# Redesigning a nanobody against an FHA domain-containing protein

The target was the FHA domain-containing protein of Comamonas odontotermitis.

Target sequence: MLPELLVKDANAQLLHSLIVKDGLFSVGREPGCAIVLSSPDISRRHAAFTHSSHFGVLAVEDHGSKNGIFVNGLQMRRSVLYTGDVVRVGNYLIHVRTGSSGPPGMDSVAARREGRAGDVTL

Starting nanobody: QVQLVESGGGLVQAGGSLRLSCAASGSVSSIMLMGWYRQAPGKERELVAAIIVTIDLTYYADSVKGRFTISRDNAKNTVYLQMNSLKPEDTAVYYCAAQLLNSTDAYWGQGTQVTVSS

Computed backbone of the complex, before any changes:
């Protein structure tokens, strides 16, 4: 099952949802982003999601944005994401409704977030 | 197309160390993730460690955290698995895997045996 993201505004109103295929998907104010957020506190190329079904991972990275990204309320440069996680970008909330699944016939490694802002998993 | 070649497996005593290498060739600029799986006899293949190449984010199974380290040499398109404090339970065939950007295709190496004796 592919991950699903729910994009909500500051009033918790759903703006749209995305099924996340394998690859890299940008978030930002720039019209060419996969997720376009039209607020002045959003950088043009603010962040990106990466998804791999084979490795069972969904991740987000801050791409040098002015205001950063926040995973479950904590500022992060990058983080692995799980079902139920919430990524804040400016005044928008991106909910991970469904996280990534591992390949068929193999146990997925359910990575847990191991770090604080600026940390990588270890 | 991508080809993966593992090396560095062998026999080692418990508490010892090994370093596995996985050299990638072919369309390597398309690689999004590389990582290591292992399969012990009678068990299903399990992910051990991975690196998201585009953002240099590492990711480990709980059973190997603190003992194994995945790293990458971009100049040689090679991924390493440093395995320290080895246990008999780490005995398995270790496979390198890669997934390409914007693809569901995955590539696998031939496997390299790691045997940890008591």
């Amino acid at each position: 099952m592919l991950p699903e993201l729910l994009v909500k505004d500051a009033n918790a109103q759903l703006l749209h949802s995305l099924i996340v295929k394998d690859g890299l998907f940008s978030v930002g104010r720039e019209p060419g982003c996969a997720i376009v957020l039209s607020s002045p506190d959003i950088s043009r190329r603010h962040a990106a999601f990466t998804h791999s079904s084979h490795f069972g991972v969904l991740a987000v990275e801050d791409h040098g944005s002015k205001n950063g990204i926040f995973v479950n309320g904590l500022q992060m440069r990058r983080s692995v994401l799980y079902t139920g996680d919430v990524v804040r970008v400016g005044n928008y909330l991106i909910h991970v409704r469904t996280g990534s699944s591992g390949p068929p016939g193999m146990d997925s490694v359910a990575a847990r977030r191991e770090g604080r802002a600026g940390d990588v998993t270890l | 197309q991508v080809q993966l070649v593992e090396s560095g497996g062998g026999l080692v005593q418990a508490g010892g160390s090994l370093r596995l290498s996985c050299a990638a060739s072919g369309s390597v600029s398309s690689i999004m993730l590389m990582g290591w799986y292992r399969q012990a006899p009678g068990k299903e293949r399990e992910l051990v460690a991975a690196i998201i190449v585009t953002i240099d984010l590492t990711y480990y199974a709980d059973s190997v955290k603190g003992r194994f380290t995945i790293s990458r040499d971009n100049a040689k398109n090679t991924v390493y698995l440093q395995m320290n404090s080895l246990k008999p339970e780490d005995t398995a065939v270790y496979y390198c895997a890669a997934q390409l950007l914007n693809s569901t295709d995955a590539y696998w190496g031939q496997g390299t045996q790691v045997t940890v004796s008591s």

All structures and outcomes described here were predicted by computation, and none was measured in an experiment.

## Step 1: M32N+T58Y

In the starting design, the first reference, M32 of CDR1 lay against target G23 and T50, while T58 of CDR2 had no consistent partner. Predicted affinity fell sharply, and the pair was dropped. The variant could not be placed reliably on the target. A short, polar asparagine may have covered that surface poorly, although the tyrosine could equally have been responsible.

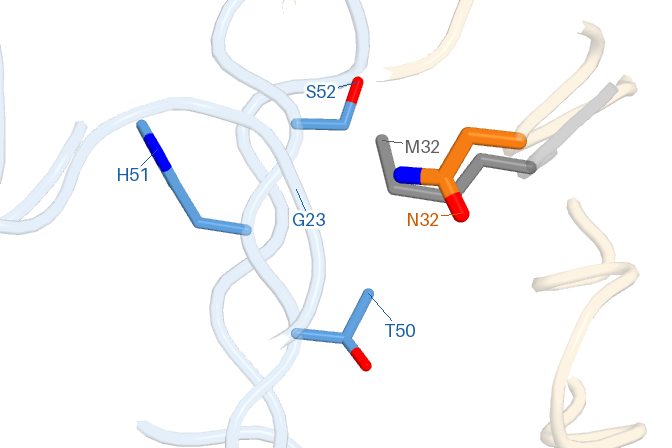
M32N beside target G23, T50, H51 and S52, with the old side chain gray, the new one orange and target residues blue. Here and below, any dashes link polar atoms that lie close in one sampled model; a bond that most other predictions lack is treated as absent in the text.

## Step 2: L57Y+T58Y+D105Q

Binder L57 rested on target R78 and V80, its neighbor T58 made no lasting contact, and D105 in CDR3 grazed target H54. The predicted effect was negative, so the reference stood. No dependable binding mode emerged. Two adjacent tyrosines may have been too bulky for this stretch of CDR2.

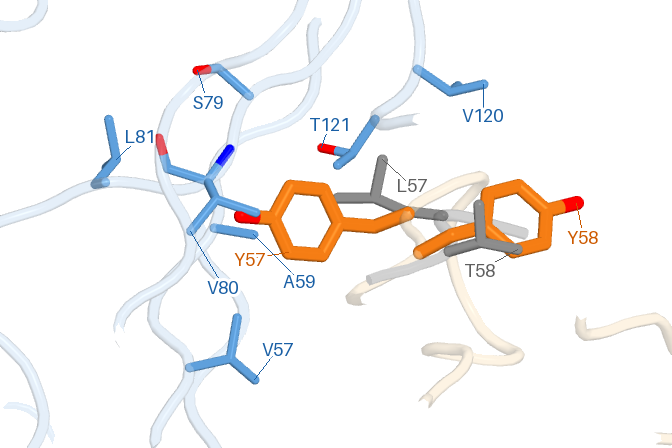
L57Y+T58Y overlaid on the reference pose, near target V57, A59, S79 and V80.

## Step 3: G35I+N102I

Both binder residues made only marginal contact, G35 with target F55 and N102 with target G23. Predicted affinity fell steeply, and neither replacement was kept. The complex was uncertain, but one possibility is that glycine, having no side chain, left room for the target's F55 ring that isoleucine took away.

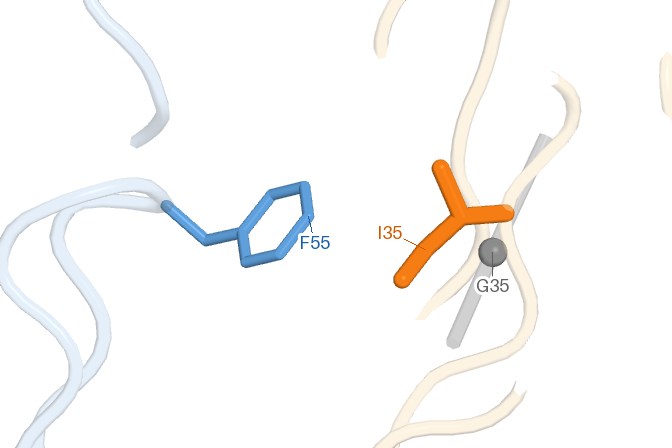
G35I next to target F55.

## Step 4: Q99L+S103W

Q99 in CDR3 hydrogen-bonded to target D22 and S52 and leaned on target S52 and F55, while binder S103 just reached target D22. The predicted effect was strongly negative, leaving the reference in place. There was no trustworthy structure to inspect. A leucine side chain cannot make glutamine's hydrogen bonds, a plausible cost, though the large tryptophan may have added its own.

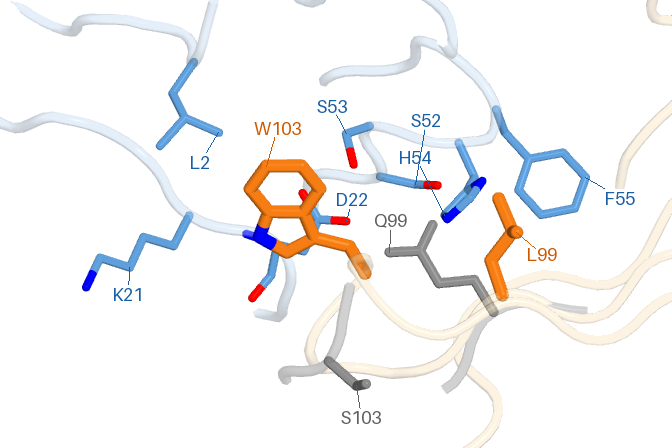
Q99L+S103W laid onto the reference pose, with target D22, S52, H54 and F55.

## Step 5: I55F+N102G

Binder I55 in CDR2 touched target E61, and binder N102 brushed target G23. Predicted affinity was essentially unchanged, and the starting design remained the reference.

The new ring spread across target L24, A48, F49, T50, A59, V60 and E61, and the residue made a backbone hydrogen bond with target R78. However, the nanobody shifted, and its M32 lost target T50. That rearrangement may have offset the broader packing.

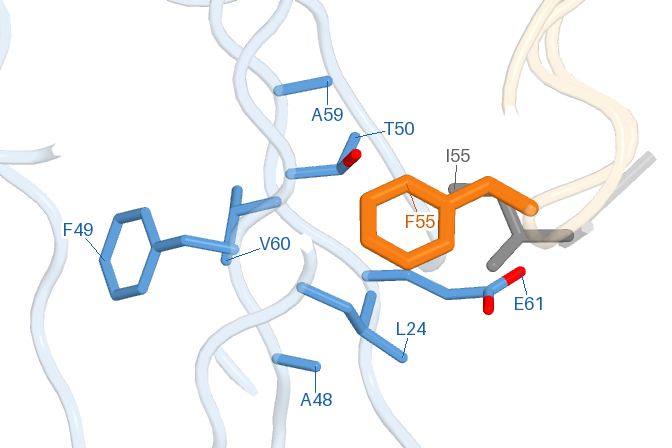
I55F among target L24, A48, F49, T50, A59, V60 and E61.

## Step 6: L57S+A106I

Binder L57 covered target R78 and V80, and A106 in CDR3 sat against target H54. Predicted affinity fell, and the variant was set aside. Its placement was unresolved. Serine probably gave up leucine's nonpolar packing, while isoleucine may have crowded the histidine.

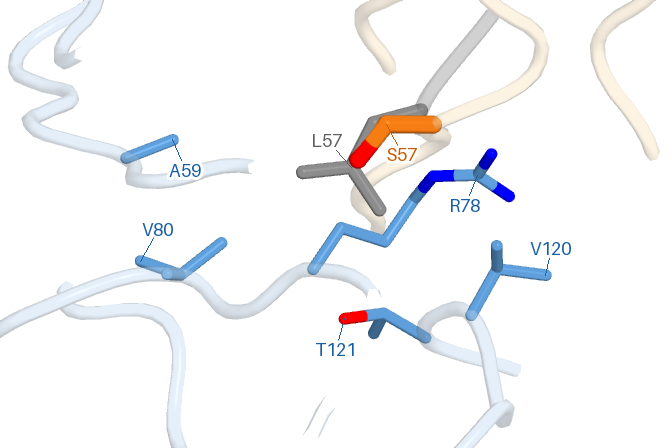
L57S superimposed on the reference pose, near target A59, R78 and V80.

## Step 7: L33T+A97F+D105N

Binder L33 and A97 both contacted target F55, with L33 also reaching target S52; binder D105 skimmed target H54. A large fall in predicted affinity ruled out the combination. No reliable geometry was obtained. Shrinking one neighbor of the target's phenylalanine while greatly enlarging another could have spoiled the hollow that received it.

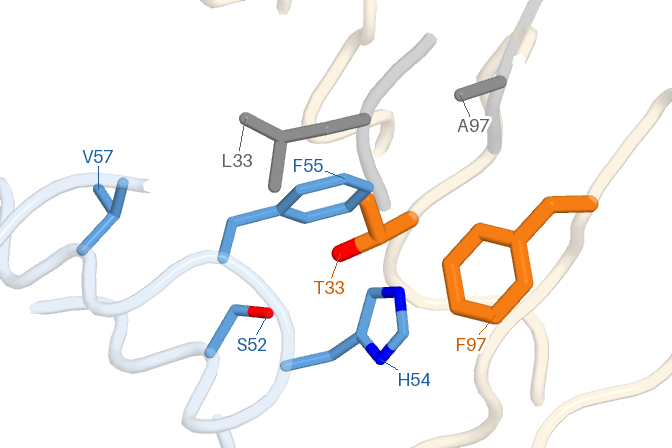
L33T+A97F with target S52, H54, F55 and V57.

## Step 8: L57I+T58K+L101A

Binder L57 met target R78 and V80, binder T58 had no regular partner, and L101 in CDR3 lay over target G23. Together the replacements had a negative predicted effect and were discarded. The modelled arrangement was too doubtful to read. Reshaping one leucine and truncating the other may have loosened the fit, and the lysine's share was unknown.

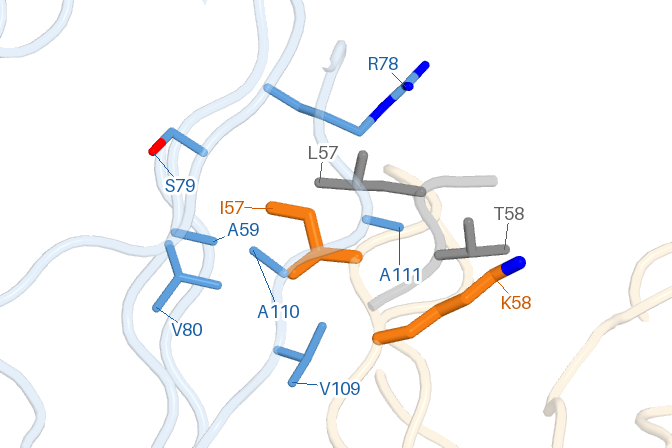
L57I+T58K near target A59, R78, S79 and V80.

## Step 9: M34W+Q99T

Binder M34 scarcely reached target F55, whereas binder Q99 lay against that ring and hydrogen-bonded to target D22 and S52. Predicted affinity fell far below that of the reference, which was retained. No convincing complex resulted. Threonine may have been too short to preserve the bonds, and since position 34 usually faces a nanobody's core, tryptophan may have disturbed CDR1.

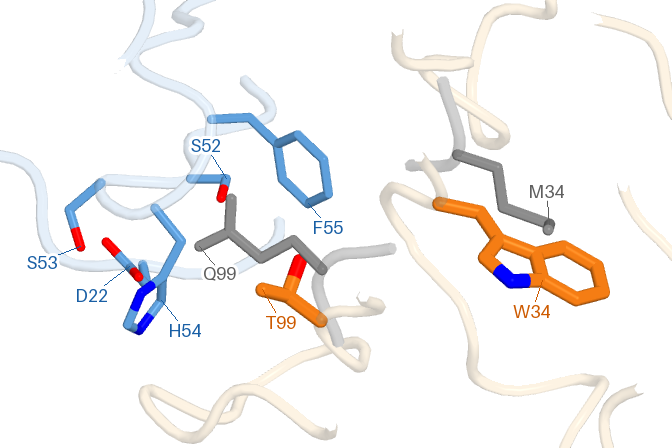
M34W+Q99T with target D22, S52, H54 and F55.

## Step 10: I55R+S103D

Binder I55 adjoined target E61, and binder S103 made glancing contact with target D22. The pair was rejected with a strongly negative predicted effect. Arginine might have paired with the glutamate, but no credible structure supported that. Charge may have suited the largely nonpolar patch beside E61 poorly, or the new aspartate may have repelled target D22.

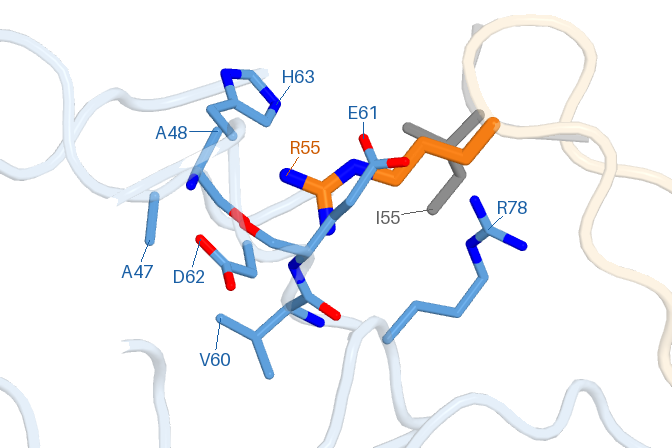
I55R overlaid on the reference pose, near target A48, V60, E61, D62 and R78.

## Step 11: I55V+A97H

Here the original contacts were binder I55 with target E61 and binder A97 with target F55. Predicted affinity fell heavily, so the reference was unchanged. The variant's position was again uncertain. As in step 7, a larger residue at binder position 97 may have obstructed the target's ring, though neither step isolated that replacement.

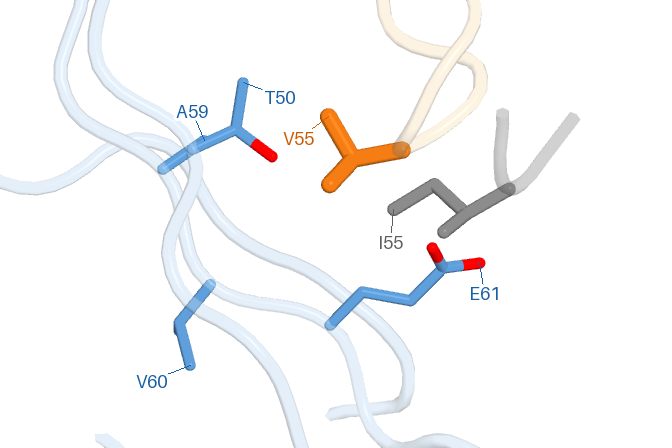
I55V beside target T50, A59, V60 and E61.

## Step 12: T58S+Y59F

Binder T58 had no stable contact, and Y59 beside it only brushed target F55, G56, V80 and Y82. Predicted affinity rose sharply, and this variant became the reference.

The nanobody settled differently, with its F59 against target V57 and M106 and its D62 against target G105. Binder S58 still had no steady partner. Removing the tyrosine hydroxyl plausibly let the ring sit on nonpolar side chains without burying a polar group, though serine could have helped indirectly.

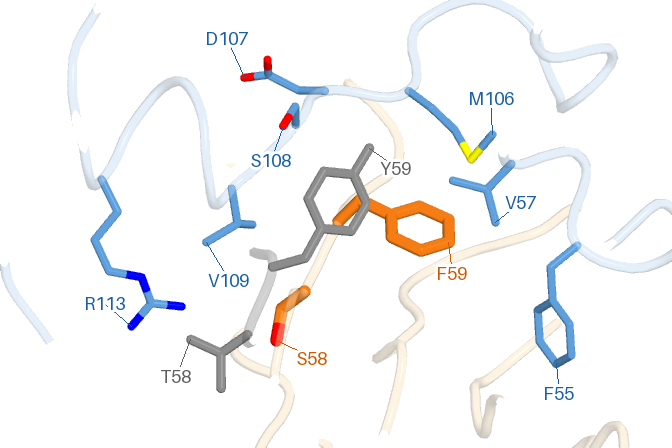
T58S+Y59F with target F55, V57 and M106 to V109.

## Step 13: I55F+N102G

The pair from step 5 was now made on the design carrying S58 and F59. Here binder I55 touched target E61 and already had a backbone hydrogen bond with target R78, while binder N102 had no persistent contact. The predicted effect was positive, and both replacements joined the reference.

Binder F55 kept that bond and covered target L24, A48, F49, T50, A59, V60 and E61. As the pose shifted, target T50 lost binder M32 but gained binder I52. The ring's contacts matched those in step 5, so the benefit apparently depended on the surrounding CDR2 sequence. Binder G102 found no partner, but may have contributed through loop flexibility.

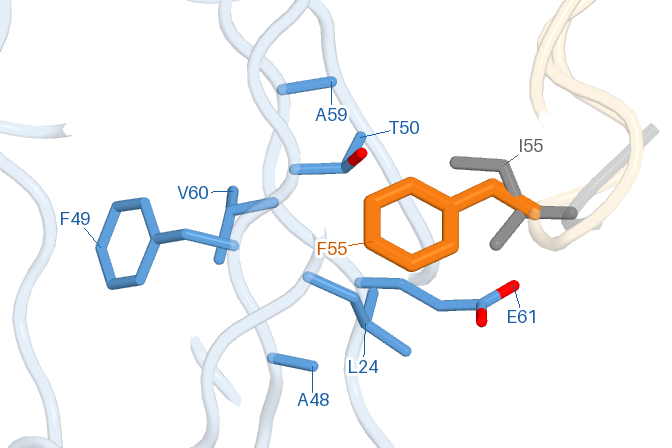
I55F with target L24, A48 to T50 and A59 to E61.

## Step 14: L33M+A50L

Binder L33 contacted target S52 and F55, and binder A50 bordered the same ring. The result was a large fall in predicted affinity, and the step 13 design stayed.

Binder M33 added target T50 and V57, binder L50 also reached V57, and binder Y37 gained a hydrogen bond to target H54. Meanwhile binder I52 lost target V57, and binder L57 lost target S79 and V80. The bulkier residue at position 50 may have won its contact by pushing the rest of CDR2 away.

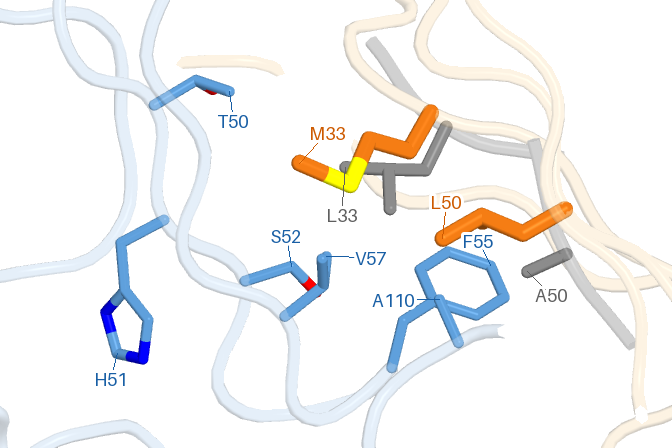
L33M+A50L near target T50, S52, F55 and V57.

## Step 15: F55G+L101I

Binder F55 spanned the strand surface around target A48, F49 and V60, and binder L101 rested on target G23. Predicted affinity fell, and both original residues were kept. Glycine preserved only the backbone bond with target R78, and isoleucine made no consistent contact. Binder M32 regained target T50, apparently too little to make up for the lost packing.

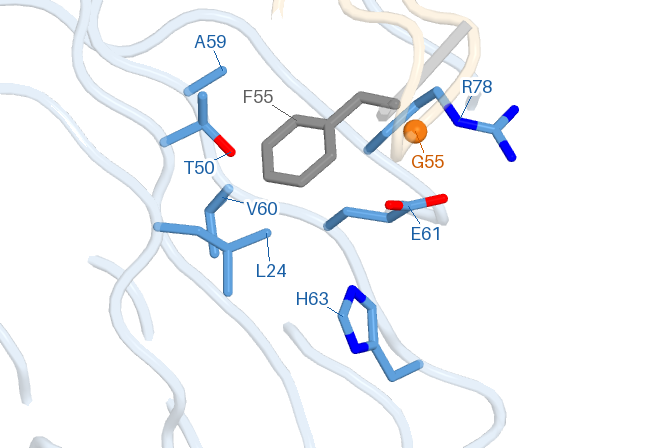
F55G among target L24, T50, A59, V60, E61 and R78.

## Step 16: L33F+F55M

Binder L33 lay against target S52 and F55, while the binder's own F55 occupied its broad patch on the strands. The predicted effect was negative, and the reference held.

Binder F33 added target H51 and V57. Binder M55 retained target T50, A59, V60, E61 and the R78 bond but missed L24, A48 and F49, and binder I52 lost target T50. A flexible methionine was probably an incomplete substitute for the flat ring.

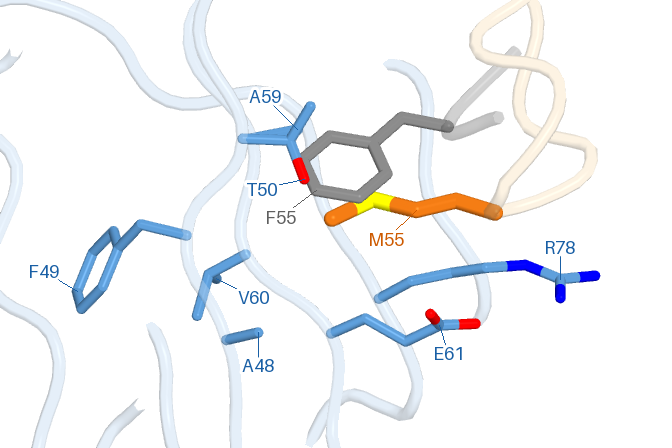
F55M with target A48, F49, T50, A59, V60, E61 and R78.

## Step 17: L33F+M34I+S58P

Binder L33 contacted target S52 and F55, binder M34 grazed that ring, and binder S58 had no lasting partner. Predicted affinity rose, and all three replacements were carried forward.

Binder F33 stretched across target T50, H51, S52, F55 and V57, whereas I34 and P58 only skimmed target F55 and A117, respectively. Binder L57 exchanged target V80 for G118, and binder I52 lost target T50. Unlike in step 16, the wider coverage by F33 came with binder F55 intact, which may explain the gain. Isoleucine and the rigid proline could also have helped shape the loops.

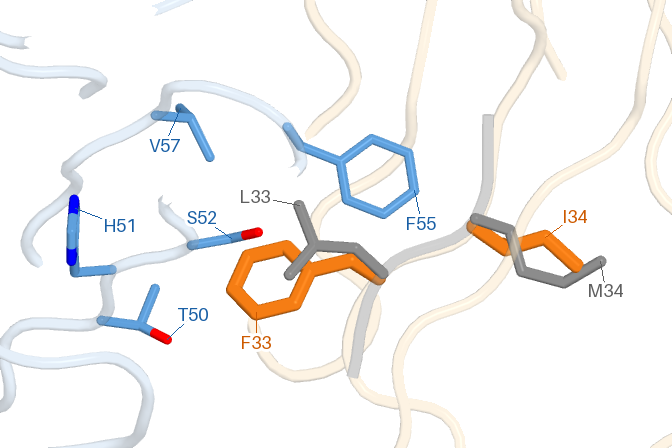
L33F+M34I beside target T50, H51, S52, F55 and V57.

## Step 18: F59L+Q99V

In the new reference, binder F59 leaned on target V57, and binder Q99 hydrogen-bonded to target D22 and S52 while touching target F55. This pair lowered predicted affinity and was not adopted.

Binder L59 reached target V57, V120 and L122, and binder V99 met target H54 and F55, but the hydrogen bonds vanished. Binder F33 also lost target V57, and binder L57 lost target S79 and A117. The new nonpolar contacts seemingly could not repay those losses.

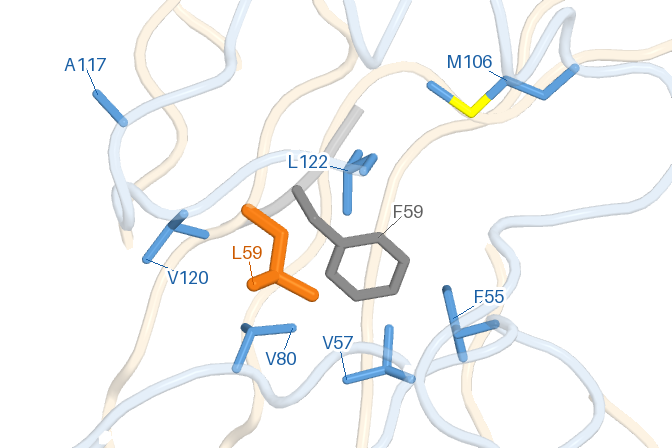
F59L near target F55, V57, V120 and L122.

## Step 19: I34V+F55L

Binder I34 made slight contact with target F55, and binder F55 covered the patch that included target L24, F49 and E61. The predicted effect was strongly negative, and the reference was kept.

Valine remained marginal, while leucine held only target E61 and the backbone bond with R78. Binder I52 regained target T50, and binder L57 lost target G118. Losing the ring was a likely cost, but the contacts did not explain why this variant fared worse than the glycine variant of step 15. The different background or I34V may have mattered.

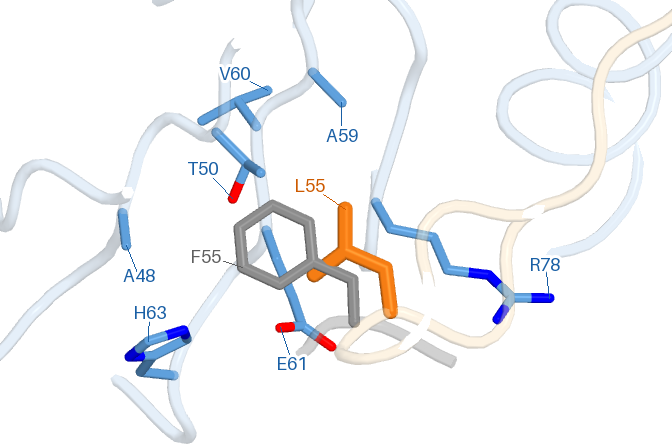
F55L with target A48, T50, A59, V60, E61 and R78.

## The final design and what the predictions favored

The best design came from step 17. It carried L33F+M34I+I55F+T58P+Y59F+N102G relative to the start, with a confidently modelled interface and much higher predicted affinity.

Final nanobody: QVQLVESGGGLVQAGGSLRLSCAASGSVSSIMFIGWYRQAPGKERELVAAIIVTFDLPFYADSVKGRFTISRDNAKNTVYLQMNSLKPEDTAVYYCAAQLLGSTDAYWGQGTQVTVSS

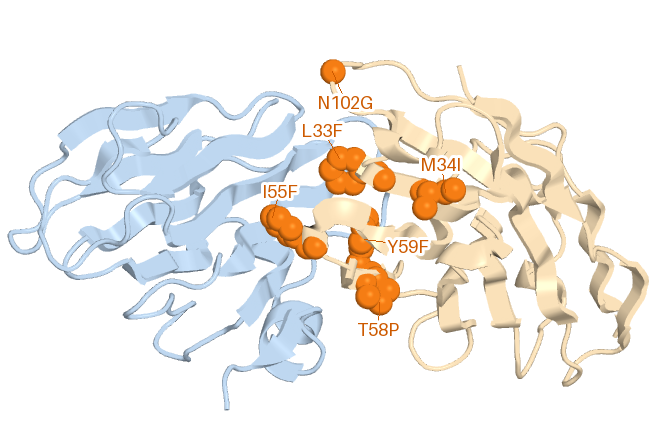
The whole final complex, with the target pale blue, the binder pale orange and side chains that differ from the start as orange spheres.

The predictions favored a binder that cradled the target's H54 and F55 loop. Binder F33, Y37, L47, A50 and Q99 surrounded the phenylalanine, while Y37, A106 and W108 met the histidine, with Y37 hydrogen-bonded to its backbone. Small residues appeared preferable at binder positions 35, 50 and 97, since every variant that enlarged one suffered a large predicted loss.

On the neighboring strands, the predictions favored phenylalanine at three binder positions: 33 over target T50 to S52, 55 across the patch around target A48, F49 and V60, and 59 against target V57. They also favored keeping binder L57 beside target R78 and S79, and binder Q99 as the polar partner of target D22 and S52.

Because replacements always came in groups, these preferences remained inferences. Within that limit, the predictions argued against crowding target F55, putting a nonaromatic residue in place of binder F55, or trading the hydrogen bonds of binder Q99 for more hydrophobic contact.